Interviewer: What surface of the target does this binder cover?

Designer: It lies across a largely hydrophobic patch formed by a helix, neighbouring loops and some strand residues, with histidines and an aspartate offering polar contacts. The target is a pyridoxamine 5'-phosphate oxidase N-terminal domain-containing protein from Alcaligenaceae, and the binder is a 70-residue helical minibinder. All structures and outcomes here are computed rather than measured, so real binding may differ.

Interviewer: The target sequence is MDLKDIHQQALAFPHQFSSLILATSSLNNIPLSSYACYVYDDHKYYLYLSGLAAHEKNLIENPVASLMFIENEENARQIFARQRLTIQCKVSLIPRDNAVFTQILDKFSDKYGHFIKAIRSLTDFQLFELTPESANYVSGFAKAYDLSGPNLSHIEHKTVK

The binder starts as GRRRRRRFLRQVDEIAETLAADEEADDEITRAAKIYISNPKGSPAARRARRKLMAFFADMMNVPAKIPNE

What does R7Y do in the binder's first helix?

Designer: Arg7 forms a salt bridge with target Asp124, hydrogen bonds to the Gly51 backbone and rests against Leu52. The variant ranks about the same, so the starting sequence remains the working design. Tyrosine still meets Leu52 and hydrogen bonds to Asp124, which may offset the loss of arginine's polar contacts and of a hydrogen bond from binder Asn62 to target His55.

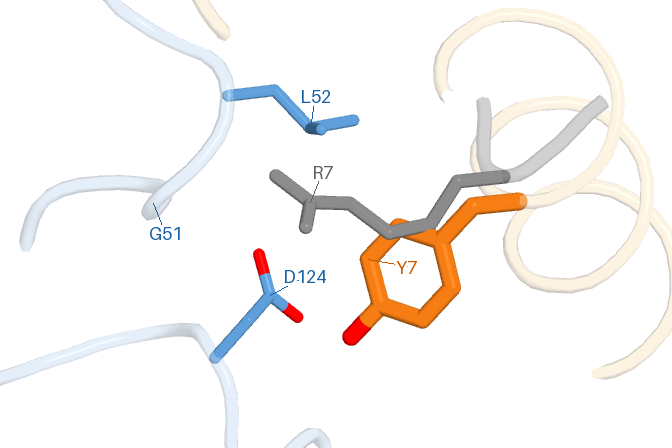
R7Y beside target Gly51, Leu52 and Asp124, with the old side chain gray, the new one orange and target residues blue. The close-ups each come from a single predicted structure, whose polar contacts are dashed; the text follows the consensus of the predictions, so the two can differ.

Interviewer: And I29V, in the second helix?

Designer: Binder Ile29 leans on target Phe115. The substitution is predicted to be tolerated, but is not kept. The shorter valine makes no lasting target contact, suggesting that this particular touch contributes little.

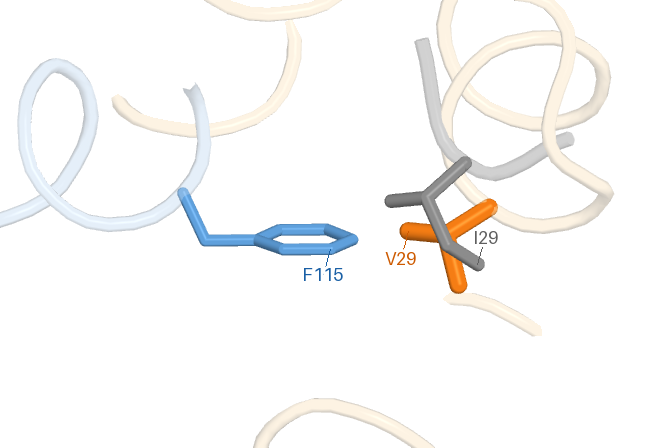
I29V next to target Phe115.

Interviewer: What about L19K?

Designer: Leu19, on the binder's first helix, sits against target Phe115 and Ala118. This variant is predicted to bind worse, and leucine stays. No reliable bound arrangement emerges, but a charged amine is probably a poor partner for that nonpolar surface.

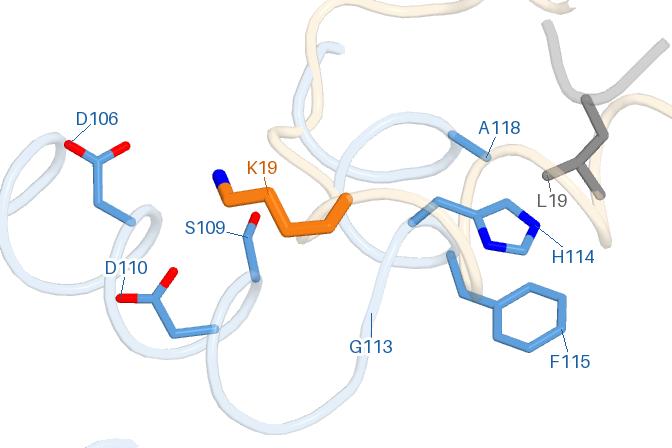
L19K laid onto the earlier design's pose, near target residues including His114, Phe115 and Ala118.

Interviewer: How does A25H fare?

Designer: Ala25, in the loop after the binder's first helix, touches target His114. Histidine ranks higher and joins the working design. Its partner is still His114, and the ring plausibly offers more contact surface than alanine's methyl group.

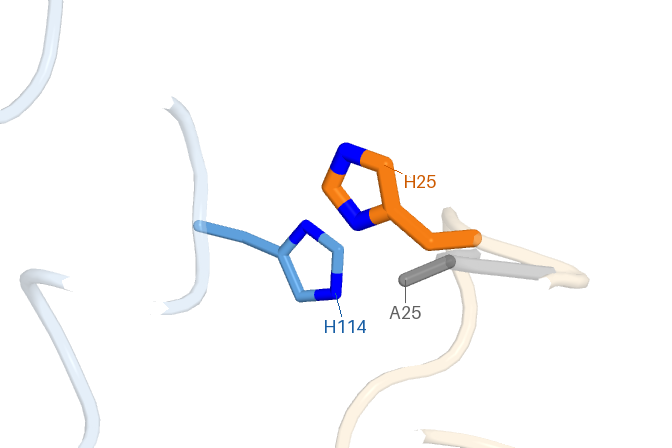
A25H beside target His114.

Interviewer: What happens with F8E?

Designer: Phe8, in the binder's first helix, lies against target Leu52. Predicted affinity is far lower, so the substitution is dropped. The binder cannot be placed with confidence, and the likely cost is trading a hydrophobic ring for a carboxylate that prefers water to leucine.

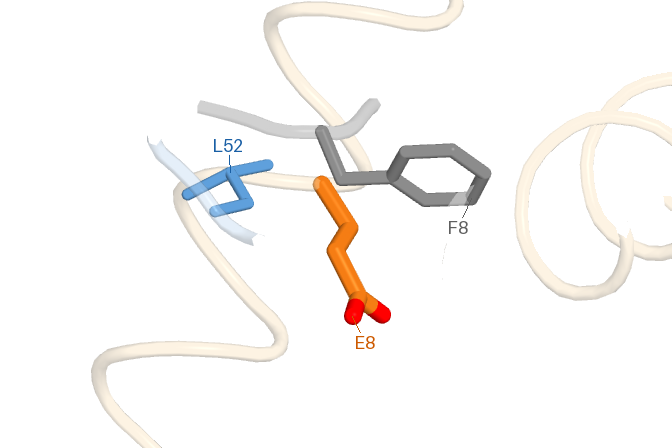
F8E with target Leu52.

Interviewer: Suppose several positions change together, as in E14F/I15Y/H25L/T30Y?

Designer: Binder Glu14 touches target Leu122, and binder Ile15 nestles among Ala118, Ile119 and Leu122. The binder's His25 and Thr30 meet target His114, the threonine through a hydrogen bond. The combination ranks far lower and is discarded. Its pose is uncertain. The added aromatic rings may crowd the target helix, but no single substitution can be blamed.

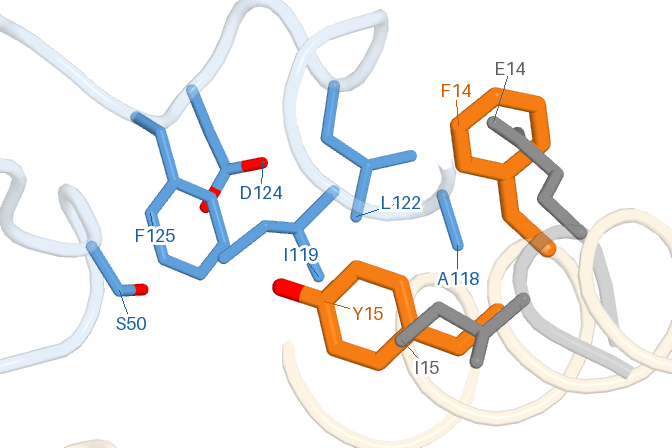
I15Y and E14F near target residues including Ala118, Ile119 and Leu122.

Interviewer: And Q11E/F56Y?

Designer: Binder Gln11 touches target Leu122 and hydrogen bonds to Asp124, while Phe56, on the binder's third helix, contacts target Phe115. Predicted affinity is essentially unchanged, and the working design stays as it is. Glu11 still reaches Leu122, though its negative charge now sits near Asp124, and Tyr56 retains the Phe115 contact. Preserved packing may explain the tolerance.

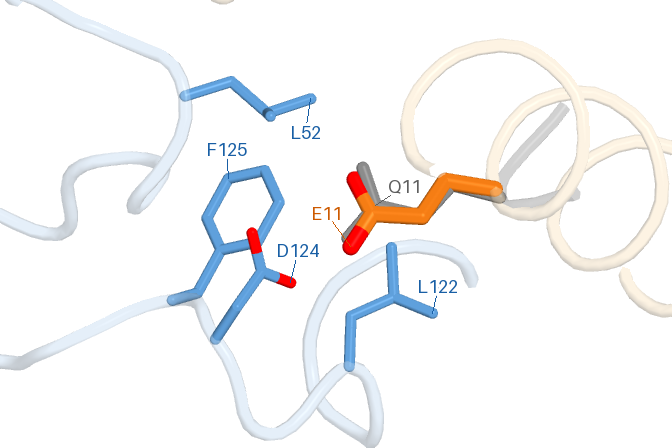
Q11E among target Leu52, Leu122, Asp124 and Phe125.

Interviewer: What comes of D22T/T30M/F56L/M61W?

Designer: Binder Asp22 grazes target His114, to which binder Thr30 hydrogen bonds. On the binder's third helix, Phe56 meets target Phe115, and Met61 fits against target Ser50 and Phe125. The set is predicted to be very damaging and is not kept. There is no dependable pose to inspect. Losing the threonine hydroxyl, removing the phenyl ring or forcing in tryptophan could each contribute.

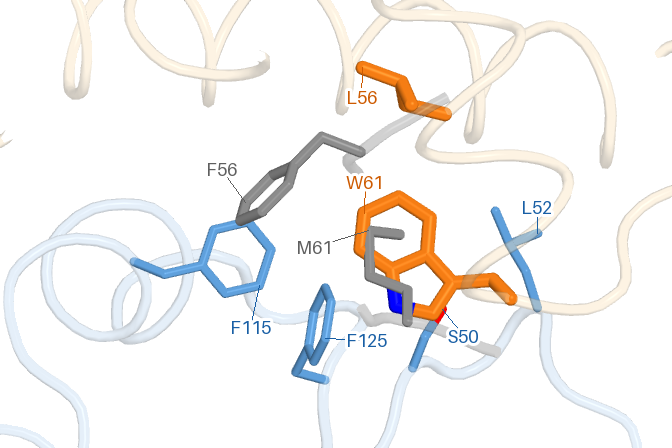
M61W and F56L with target Ser50, Leu52, Phe115 and Phe125.

Interviewer: How about R4Q/M60N?

Designer: Binder Arg4 rests on target Leu52 and hydrogen bonds to its backbone, and binder Met60 lies against target Phe115. The pair ranks lower, so both original residues stay. The new contacts are uncertain. Both side chains become shorter, and asparagine is more polar than methionine, so packing could suffer at either site.

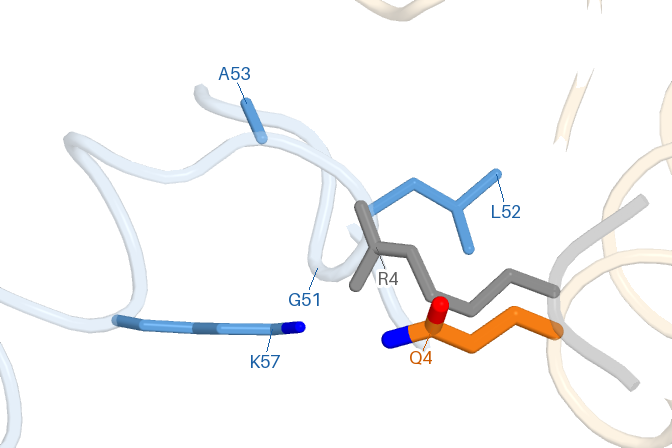
R4Q near target Gly51, Leu52, Ala53 and Lys57.

Interviewer: What does N62Q change?

Designer: Asn62, in the loop after the binder's third helix, touches and hydrogen bonds to target His55. The variant is predicted to bind better and becomes the working design. Gln62 switches partners, lying against target Tyr35 and hydrogen bonding to its backbone. The extra methylene apparently lets the same amide reach a more favorable site.

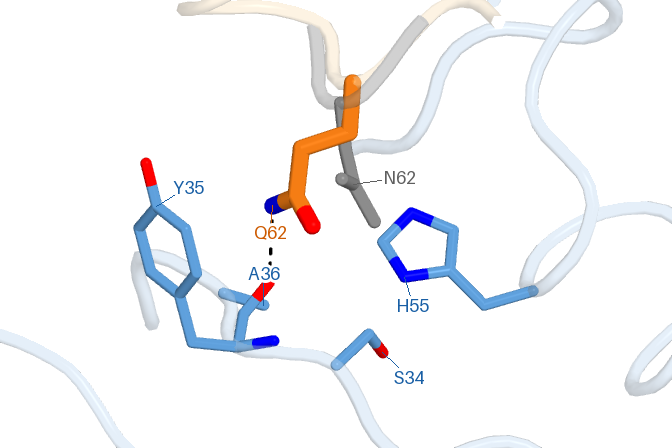
N62Q with target Ser34, Tyr35, Ala36 and His55.

Interviewer: And F56I by itself?

Designer: Binder Phe56 has its ring against target Phe115. With isoleucine, predicted affinity is lower, so phenylalanine remains. Ile56 has no persistent target contact. Since tyrosine keeps that contact in Q11E/F56Y, the position seems to need the reach or flat face of an aromatic ring, beyond being hydrophobic.

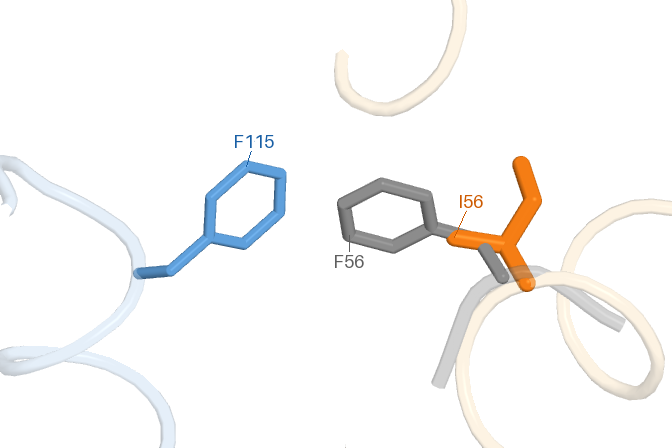
F56I beside target Phe115.

Interviewer: Where does E14Q/D22M land?

Designer: Binder Glu14 contacts target Leu122, while Asp22, in the binder's loop, only brushes target His114. The pair is predicted to be advantageous, and both are carried forward. Gln14 keeps the Leu122 contact, and Met22 lies along target His114 and Lys117. That added packing is a plausible cause, though removing negative charge may also matter, and neither substitution is tested alone.

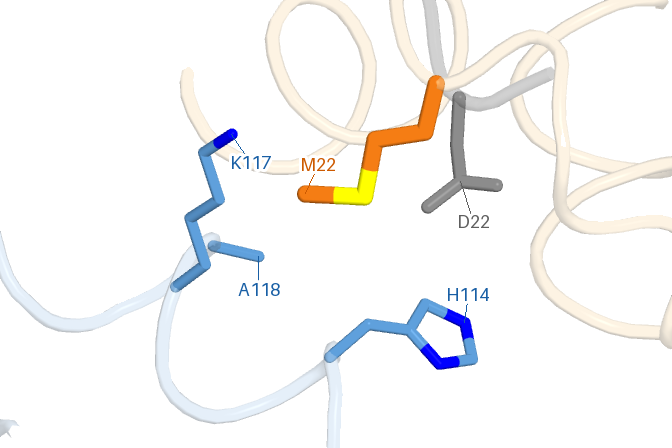
D22M near target His114, Lys117 and Ala118.

Interviewer: What about F8Y/Q11F/L19F/Q62E?

Designer: On the binder's first helix, Phe8 meets target Leu52, Gln11 meets target Leu122 and Asp124, and Leu19 meets target Phe115 and Ala118. Binder Gln62 hydrogen bonds to the target's Tyr35 backbone. This variant is predicted to bind far worse and is set aside. Its placement is unresolved. Larger side chains may overfill the helix face, and glutamate cannot donate a hydrogen bond as glutamine can, but these effects cannot be separated.

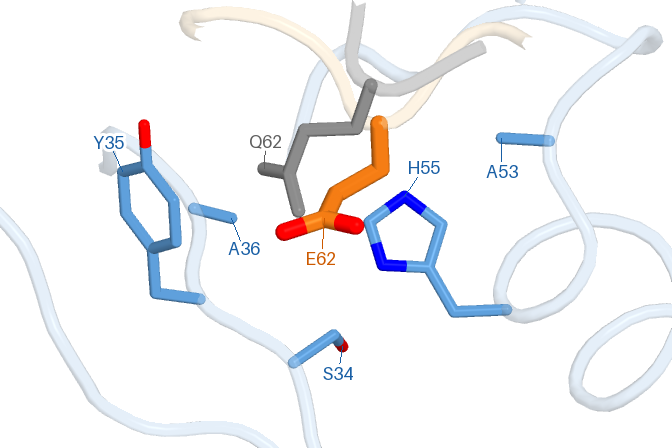
Q62E among target Ser34, Tyr35, Ala36, Ala53 and His55.

Interviewer: How does R3P/Y36F/M54I/P68L compare?

Designer: These residues sit in the binder's first through fourth helices, respectively, and none holds a steady target contact. The variant ranks higher and becomes the working design. The new side chains make no steady contact either, but binder Ile67 now reaches target Leu52. Replacing the neighbouring proline might let the fourth helix settle differently, although the contacts do not reveal which substitution matters.

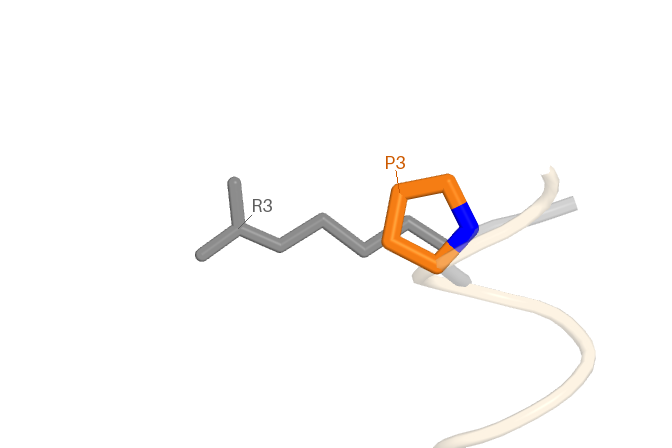
R3P, with no target residue close enough to be drawn.

Interviewer: And Q11D/V12I?

Designer: Binder Gln11 touches target Leu122 and hydrogen bonds to Asp124, while binder Val12 has no consistent target partner. The ranking is about level, and neither is adopted. Asp11 keeps the Leu122 contact but puts like charge near Asp124, Ile12 gains no partner, and binder Arg7 now also presses against Asp124. As with Q11E/F56Y, the glutamine's hydrogen bond appears dispensable.

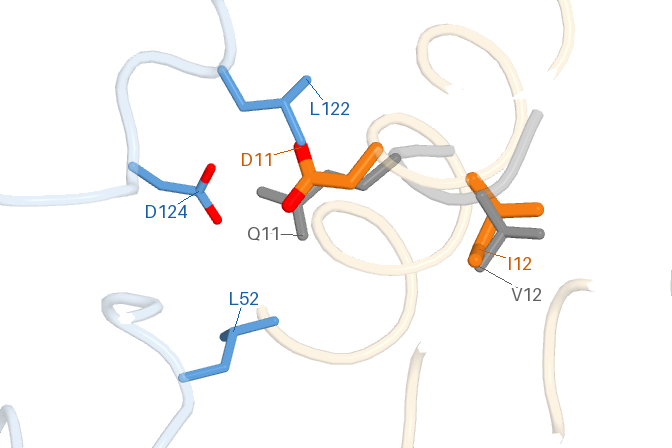
Q11D and V12I with target Leu52, Leu122 and Asp124.

Interviewer: What happens with D27G/I67L?

Designer: Asp27, in the binder's loop, hydrogen bonds to target His114, and binder Ile67 rests on target Leu52. The variant ranks far lower and is rejected. Gly27 has no stable contact, and Leu67 only skims Leu52. Binder Ile29 also loses target Phe115, and binder Thr30 loses its hydrogen bond to His114. Flexible glycine may loosen that whole stretch, though the leucine could share responsibility.

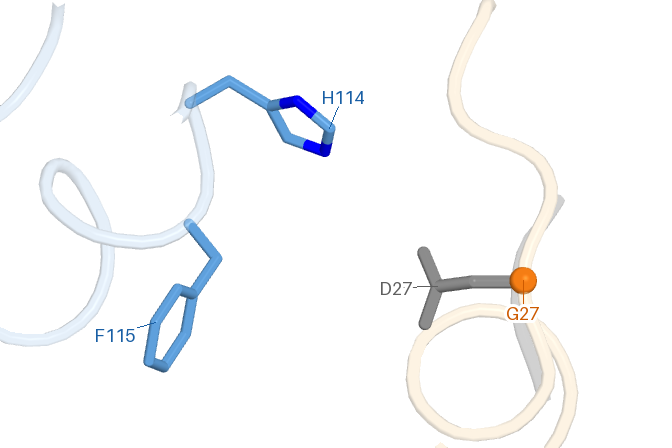
D27G near target His114 and Phe115.

Interviewer: Which design is best overall?

Designer: The working design carrying R3P/E14Q/D22M/A25H/Y36F/M54I/N62Q/P68L. It ranks far higher than the start, and its interface is predicted with confidence.

Its sequence is GRPRRRRFLRQVDQIAETLAAMEEHDDEITRAAKIFISNPKGSPAARRARRKLIAFFADMMQVPAKILNE

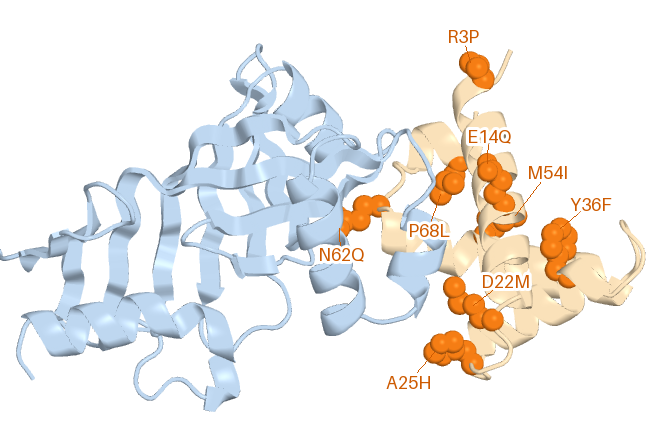
The whole final complex, with the target pale blue, the binder pale orange and side chains that differ from the start as orange spheres.

Interviewer: So what does this target want from a binder?

Designer: The predictions favor hydrophobic cover for target Leu52 and Phe115. Binder Phe8, Val63 and Ile67 gather at Leu52, helped by Arg4 and Arg7. Binder Leu19, Phe57, Met60 and an aromatic residue at 56 surround Phe115. Binder Ile15 fits target Ile119 and Leu122, and binder Met61 fits target Ser50 and Phe125.

Around that core, they favor enclosing target His114 with packing from binder Met22 and His25 and hydrogen bonds from Asp27 and Thr30, along with a glutamine at binder position 62 to reach target Tyr35. Binder positions 7, 11 and 29 allow some latitude.

They disfavor an acid at binder position 8, lysine at 19 and isoleucine at 56. Less certainly, because the evidence comes from combined substitutions, they also argue against adding several bulky rings to the interface at once or stripping away the side chains that hydrogen bond to target His114.